Engineer: What surface does this minibinder cover on its target, the plant enzyme acyl-coenzyme A thioesterase 13?

The target sequence is: MEDDIPQKARKLLEGLSKGLGHELEAVTLEGMQVELAQKGLIRCNFVIPKHLSDQDGNWQAGAIAVLVDNVGAAAIFSSFGHLKASVAFDISYYSTAKIQEEVEIEAKVAGHKGKLASVVVKIKKKDSGEMIAMGKQWMTSVNVPQLSRL

The starting binder is: MSRRNARFLNAFLDFVLGVERYLERPFSEEEKERILAYLARLFGVRVRSREEARELVREAMRRR

Predicted complex (target, then binder):
């Protein structure tokens, strides 16, 4: 049953998007659909809601950051069966997306060394493939699974 | 306050106000402090203490 770890990662993200986690995360992830869950690879689709947009109708940077953090953590979980704590986190913003646009979020484990693992999260407009943002983080093992506390 | 902090505080404010409007309830001060500390980590903004988080929340809310 080694292939059930990616399904647990999918179920965790689905639970967060349905309000099983903290209210901030639930609102941010609400409506996100997990399209693919494999060892070290999570891909989701998301339609940008009005409440996560700024006054110009652009998807807020804070909401993007929360998605990167959560989908990235799920990809780490899908590889290792447990969460790791972030020790480095960086997001580059390339362009904007508007209310009602659909985006693809893809998190892929890029490598690991000992207790450290890295994940790259790419967010693109689904229709054009235009890069919206890219998150990079390094994570290390922790004793308490963060996903089990949600 | 640095330019990085100002951009972060605007992002925090926009996010909090949007979510509060959607939920039709205000976050408590403690909730805002936790949200700020979380987002600060994601934006690379160092928050050294709970007192600093509280001050930053007040500053962000004044930007309304």
């Amino acid at each position: 049953m080694e292939d059930d770890i990616p399904q647990k990662a999918r179920k965790l993200l689905e639970g967060l998007s349905k309000g099983l986690g903290h209210e901030l995360e639930a609102v941010t992830l609400e409506g996100m659909q997990v399209e693919l869950a494999q060892k070290g690879l999570i891909r989701c689709n998301f339609v940008i809601p009005k409440h996560l947009s700024d006054q110009d109708g652009n998807w807020q940077a804070g909401a993007i950051a929360v998605l990167v953090d959560n989908v990235g953590a799920a990809a780490i979980f899908s590889s290792f069966g447990h969460l790791k704590a972030s020790v480095a986190f960086d997001i580059s913003y390339y362009s904007t997306a508007k209310i009602q646009e659909e985006v693809e979020i893809e998190a892929k484990v890029a490598g690991h060394k000992g207790k450290l693992a890295s994940v790259v999260v790419k967010i693109k407009k689904k229709d054009s493939g235009e890069m919206i943002a890219m998150g990079k983080q390094w994570m290390t093992s922790v004793n308490v699974p963060q996903l089990s506390r949600l | 306050m640095s330019r990085r902090n100002a951009r972060f505080l605007n992002a925090f404010l926009d996010f909090v106000l949007g979510v509060e409007r959607y939920l039709e309830r205000p976050f408590s001060e403690e909730e805002k402090e936790r949200i700020l500390a979380y987002l600060a980590r994601l934006f690379g903004v160092r928050v050294r203490s709970r007192e600093e988080a509280r001050e930053l929340v007040r500053e962000a809310m004044r930007r309304r």

Analyst: It covers a mostly helical patch. Target L24, V27, A61, G62, A63, A65, V66 and F89 supply the nonpolar surface, alongside acidic E23, E30 and D69 and polar H51 and Q60. The binder lays its first two helices across them. All the structures and outcomes here are computed, from predicted complexes assessed at their interface, and none is measured.

Engineer: What does D14S/L23K do to the starting binder? In its first helix, D14 makes a backbone hydrogen bond to target Q60, and L23 rests against target E23 and V27.

Analyst: Computed binding goes down sharply. S14 keeps the backbone bond, but K23 finds no lasting partner, and binder Y22 loses its contact with target V27 and its bond to E30. Losing leucine's nonpolar cover is the likelier cause.

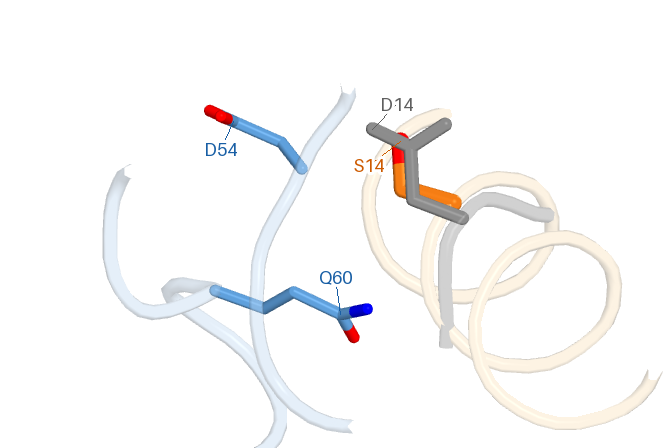
D14S beside target D54 and Q60, with the old side chain gray, the new one orange and target residues blue. Dashes in these pictures mark polar contacts in a single prediction; only those that persist from model to model count as bonds in the text.

Engineer: And D14Y/F15S/V19S/Y38Q? Binder D14 and F15 bond to target Q60 through the backbone. F15 also covers target L24, G62, A63 and V66, while V19 meets V27. Y38, in the binder's second helix, touches target L24 and V66 and hydrogen-bonds to D69.

Analyst: That is expected to hurt badly, and the mutant cannot be placed reliably on the target. Polar replacements at 15, 19 and 38 probably strip away too much hydrophobic surface.

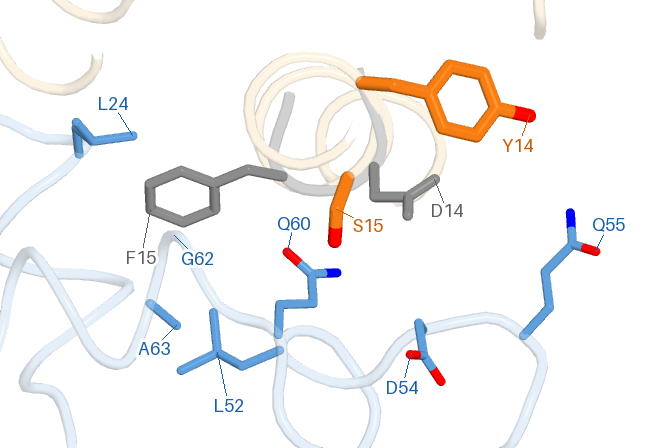
F15S and D14Y, overlaid on the earlier pose, near target L24, Q60 and G62.

Engineer: What about L23H/L42K? Binder L23 touches target E23 and V27, and L42 lies on target A65, V66, D69 and F89.

Analyst: Computed binding goes far down. K42 forms a salt bridge with target D69 but leaves V66, H23 only grazes the target, and the binder shifts. An ion pair apparently cannot make up for the leucines' packing.

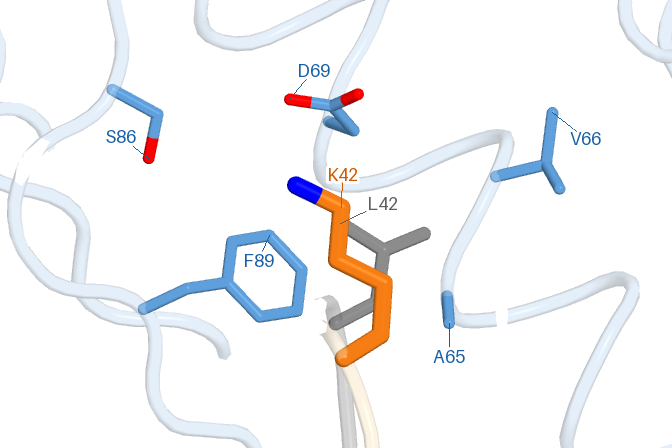
L42K among target A65, V66, D69 and F89.

Engineer: How does G18S/R34E fare? Binder G18 just brushes target H51, and R34 has no stable contact.

Analyst: It is expected to help, and becomes the best design so far, the base for further mutants. S18 hydrogen-bonds to target Q60 as binder D14 lets go, and binder V19 gains target L24. E34 makes no lasting contact, so serine's hydroxyl is the more visible explanation, though neither mutation is tested alone.

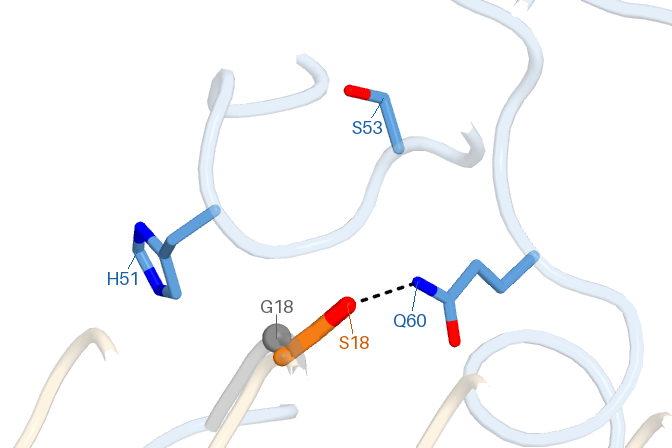
G18S beside target H51, S53 and Q60.

Engineer: From there, what of F15H/R41Q? Binder F15 covers the patch around target L24 and G62, and R41 forms a salt bridge with target D69.

Analyst: Computed binding goes down steeply, with no dependable placement. A more polar ring may suit that patch poorly, and glutamine lacks the charge that pairs with the aspartate.

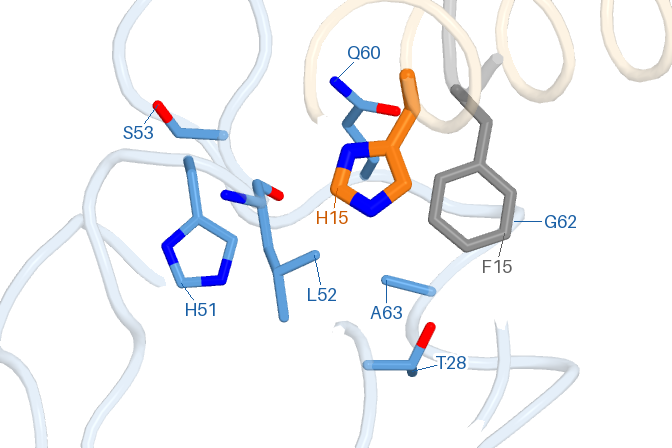
F15H, overlaid on the earlier pose, near target Q60, G62 and A63.

Engineer: Consider L23E/R25Q. Binder L23 contacts target E23 and V27, and R25, in the following loop, pairs with that same glutamate.

Analyst: This is expected to hurt greatly, and no clear binding arrangement emerges. Adding an acid beside target E23 while removing its positive partner plausibly creates repulsion.

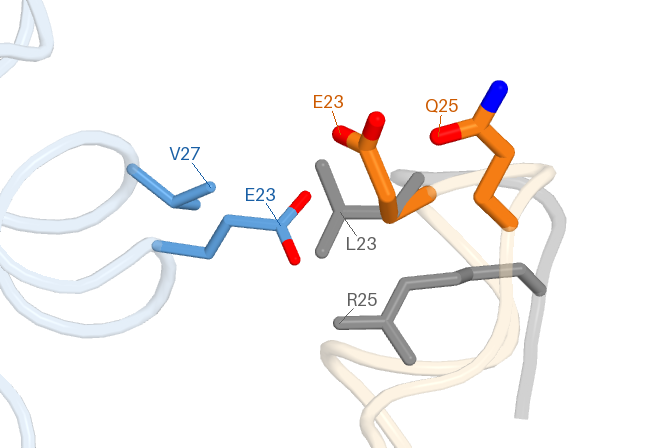
L23E and R25Q, overlaid on the earlier pose, beside target E23 and V27.

Engineer: What happens with Y38T/R41F? Binder Y38 leans on target V66, and both old residues bond to target D69.

Analyst: Computed binding goes down a long way. T38 merely skims target R149, while F41 settles against target S86, F89 and R149. That new packing seems a poor trade for the tyrosine ring and the aspartate's polar partners.

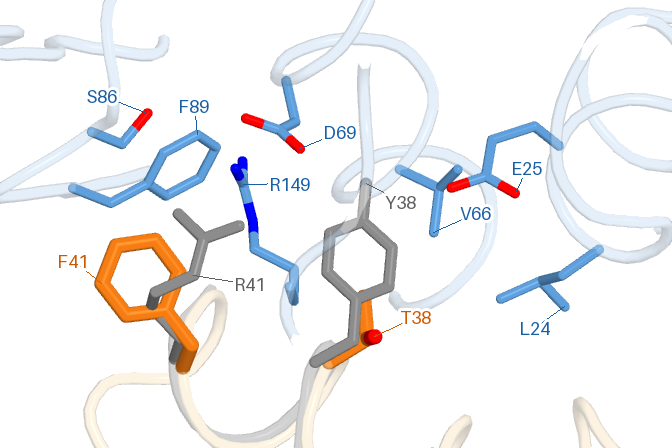
Y38T and R41F with target V66, D69, F89 and R149.

Engineer: And S2R/L13Y/E34R/Y38R? Of these binder residues, only Y38 steadily touches the target, at V66 and D69.

Analyst: The set is expected to hurt. R34 and R38 form salt bridges with target E23 and E25 respectively, but the binder moves, and its F15 loses target G62, A63 and the bond to Q60. The new charges may draw it away from its nonpolar seat.

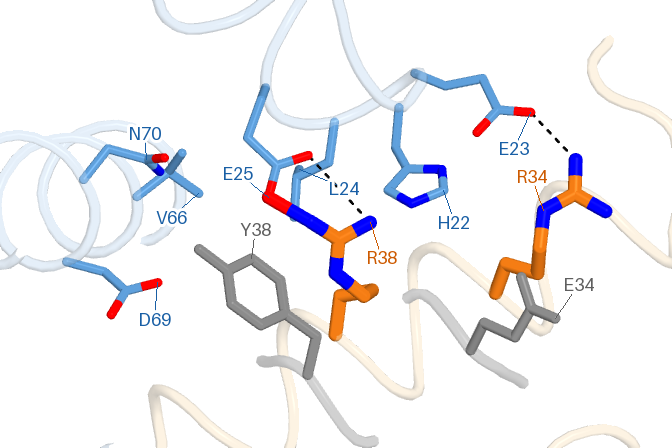
Y38R and E34R with target E23, E25, V66 and D69.

Engineer: What about D14T/R41Y? Binder D14 now only brushes target Q60, while R41 pairs with target D69.

Analyst: Computed binding goes down heavily. Neither new residue holds a contact, and the binder changes position. Glutamine, phenylalanine and tyrosine at 41 all accompany large predicted losses, which suggests that the charge matters, although each comes with another mutation.

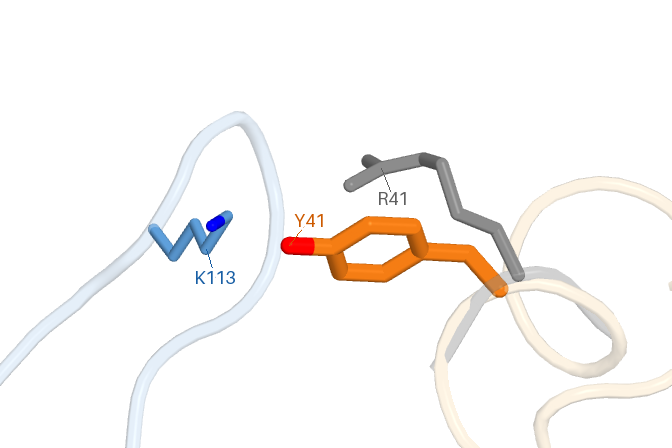
R41Y near target K113, with the old binder overlaid on the new pose.

Engineer: Take F8L/L13V/F15Y/S18G. Binder F8 and L13 have no regular partners, F15 covers target L24, G62, A63 and V66, and S18 bonds to target Q60.

Analyst: These are expected to hurt. Y15 hydrogen-bonds to target T28 and the L24 backbone but gives up G62 and V66. Glycine loses serine's bond to target Q60, though binder D14 regains its own. Either the altered ring fit or the missing serine could be responsible.

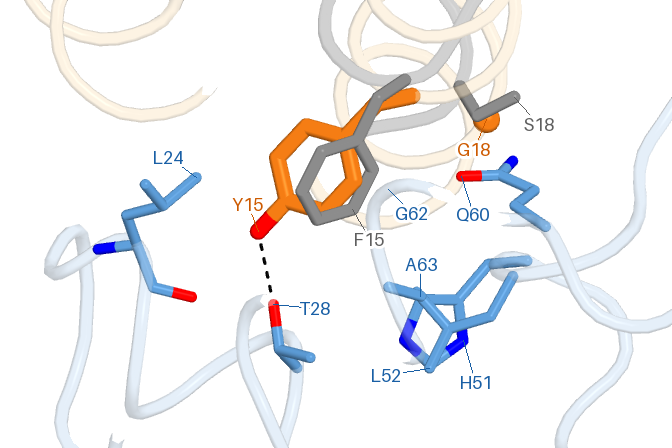
F15Y and S18G with target L24, T28, H51 and Q60.

Engineer: How about I35V/L42M? Binder I35 touches target L24, and L42 sits on target A65, V66, D69 and F89.

Analyst: Computed binding goes down sharply, conservative as both look. M42 trades target V66 for I91. Binder V35 and V19 both lose target L24, although Y38 picks it up. Valine may be too short to reach that leucine from the second helix.

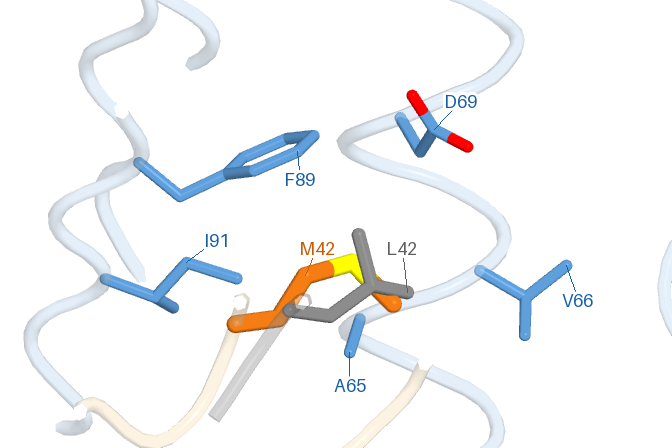
L42M among target A65, V66, F89 and I91.

Engineer: What does F15M/L23A/Y38H/L42A do? Together those binder residues cover target L24, V27, V66, D69, F89 and their neighbours.

Analyst: It is expected to hurt severely, and the prediction offers no trustworthy pose. The alanines probably leave gaps where the leucines sat, but the separate effects cannot be untangled.

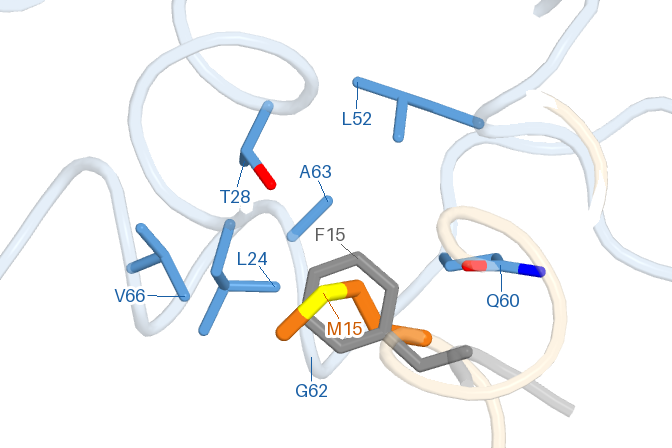
F15M near target L24, G62, A63 and V66.

Engineer: And F15L/L23V/R25H/L42W? Binder F15 lies by target L24 and G62, L23 and R25 meet target E23, and L42 lies by target A65 and F89.

Analyst: Computed binding goes far down, again without a reliable placement. Tryptophan may crowd its site, and mostly neutral histidine is a weak substitute in a salt bridge. No single mutation can be blamed.

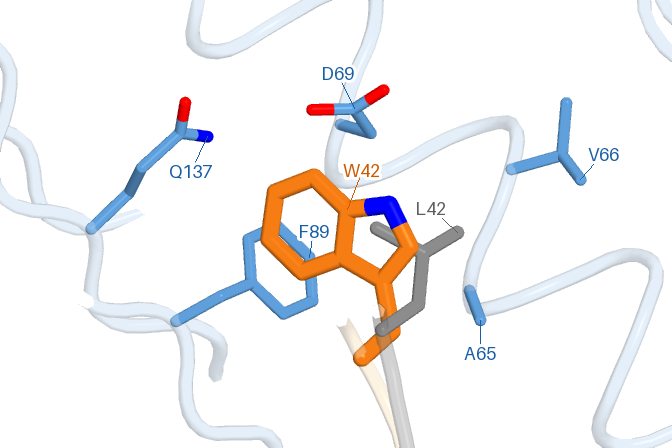
L42W, overlaid on the earlier pose, near target A65, D69, F89 and Q137.

Engineer: What of S18N/Y22Q/L23S/R25Y? Binder S18 bonds to target Q60. Y22 touches target V27 and H51 and bonds to E30, L23 meets target E23 and V27, and R25 pairs with target E23.

Analyst: This is expected to hurt a great deal, and the binder's position becomes uncertain. The end of its first helix probably loses both its cover over target V27 and the adjoining charge pair.

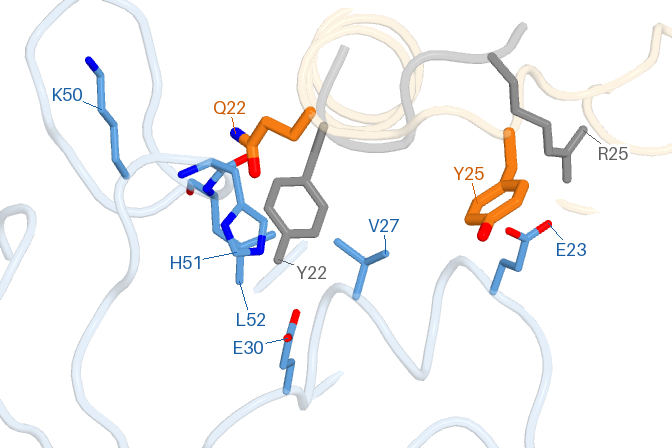
Y22Q and R25Y, overlaid on the earlier pose, with target E23, V27, E30 and H51.

Engineer: Consider A6R/F8V/E31K/L36F. Binder E31 sits near the like charge of target E23, and the others have no consistent contact.

Analyst: Computed binding goes down steeply. K31 does form a salt bridge with target E23, but binder F15 loses its backbone bond to target Q60, and L42 loses target V66. Mutations outside the interface might disturb how the helices sit, though the contacts do not clearly explain so large a drop.

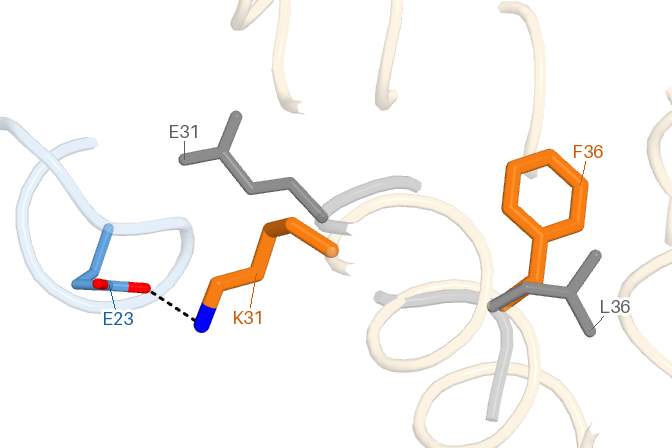
E31K and L36F with target E23.

Engineer: How does N5L/F15L/E31N/A37V fare? Binder F15 covers target L24, G62, A63 and V66, E31 is near target E23, and N5 and A37 lack steady partners.

Analyst: Computed binding goes up, making this the best design so far, and all four mutations carry forward. L15 gives up target V66 but keeps the other packing and the backbone bond to Q60, while binder F43 gains target A65. N31 has no stable contact. Leucine evidently fits, and removing the acid may ease repulsion, but the credit belongs to the set.

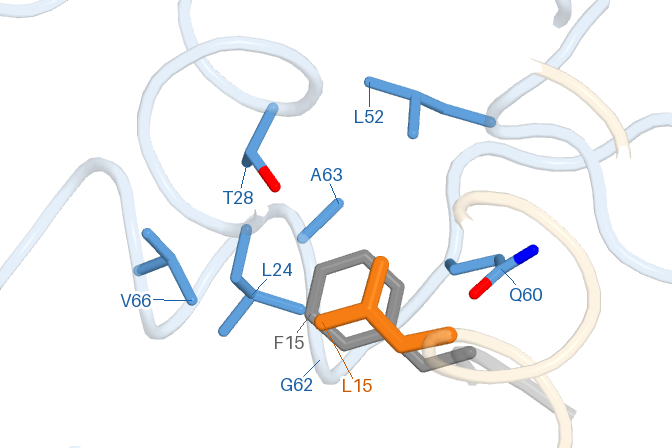
F15L with target L24, Q60, G62 and A63.

Engineer: On that design, what about L15Y/V19I/N31E/E55R? Binder L15 holds those contacts, V19 touches target L24 and V27, and N31 and E55 touch nothing steadily.

Analyst: The combination is expected to hurt. Y15 reaches target V66 and bonds to T28 but loses the backbone bond to Q60, and I19 loses target L24. Both mutants with tyrosine at 15 fall behind, so its hydroxyl may offer little, though the restored acid at 31 could also contribute here.

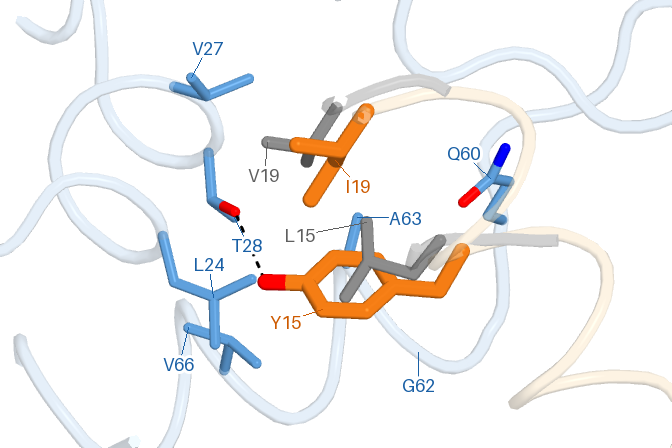
L15Y and V19I with target L24, V27, T28 and Q60.

Engineer: And L42I/F43A? Binder L42 rests on target A65, D69 and F89, and F43 on target A61, G62 and A65.

Analyst: Computed binding goes down. I42 keeps the same partners, but A43 no longer holds the target, and binder R41 loses a hydrogen bond to target S86. The missing ring is the likelier cost, one that binder Y38's new bonds to target E25 and N70 apparently cannot offset.

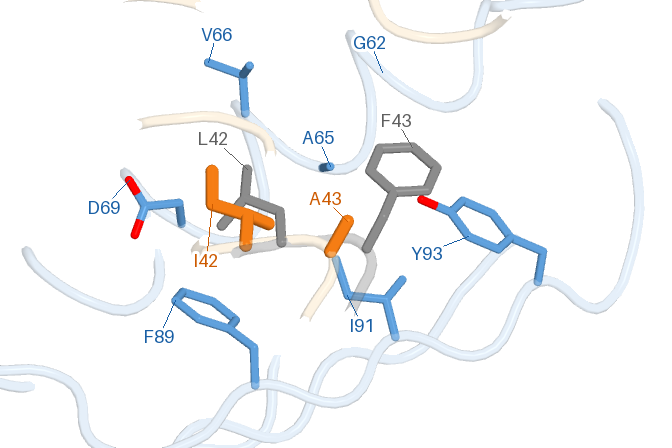
L42I and F43A with target G62, A65, D69 and F89.

Engineer: What does D14Y/S18Q/V19W/L42M do? Binder D14 grazes target D54 and Q60, and S18 bonds to target Q60 and the H51 backbone. V19 touches target L24 and V27, and L42 target A65, D69 and F89.

Analyst: It is expected to hurt badly, with no convincing pose. Larger side chains at 18 and 19 may prop the first helix away from the surface.

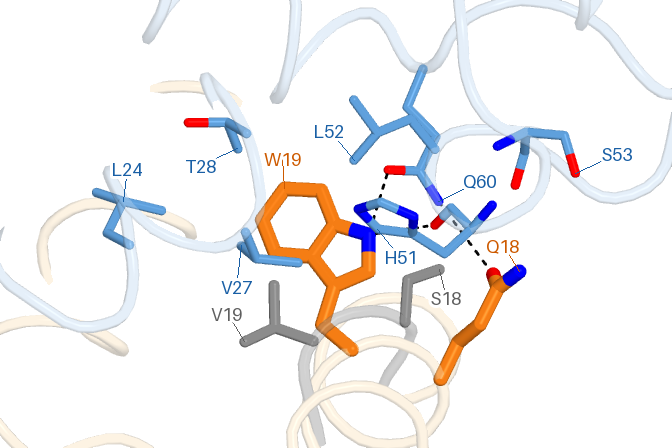
V19W and S18Q with target L24, V27, H51 and Q60.

Engineer: Which design comes out best overall?

Analyst: The one carrying N5L/F15L/G18S/E31N/R34E/A37V. Its computed binding is far above the start's, and its interface is predicted with confidence.

Its sequence is: MSRRLARFLNAFLDLVLSVERYLERPFSEENKEEILVYLARLFGVRVRSREEARELVREAMRRR

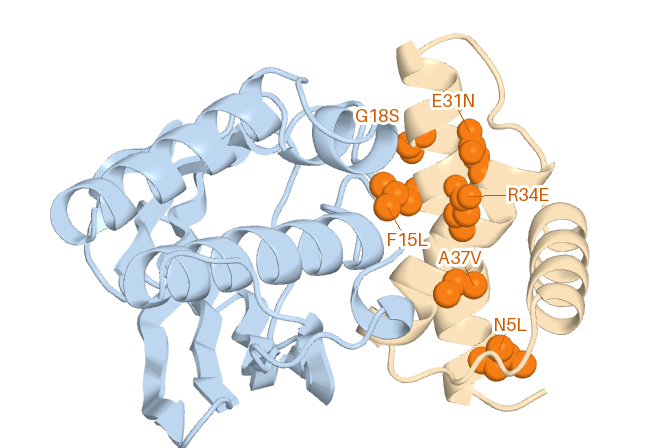
The whole final complex, with the target pale blue, the binder pale orange and side chains that differ from the start as orange spheres.

Engineer: So what does this target want from a binder?

Analyst: The predictions favor close nonpolar packing with well-placed polar partners. On the binder's first helix, that means leucine at 15 over target L24, G62 and A63, a small hydroxyl at 18 for target Q60 and H51, and V19, Y22 and L23 around target V27. On the second, I35 reaches target L24, while L42 and F43 cover the surface around target A65. For the acids, they favor binder R25 with a neutral residue at 31 near target E23, Y22 at target E30, and Y38 with R41 at target D69.

They disfavor polar or shortened replacements for those leucines, extra bulk at 18 and 19, losing either arginine, and salt bridges gained at the expense of packing. Every mutant combines several mutations, so each preference for a single position remains an inference.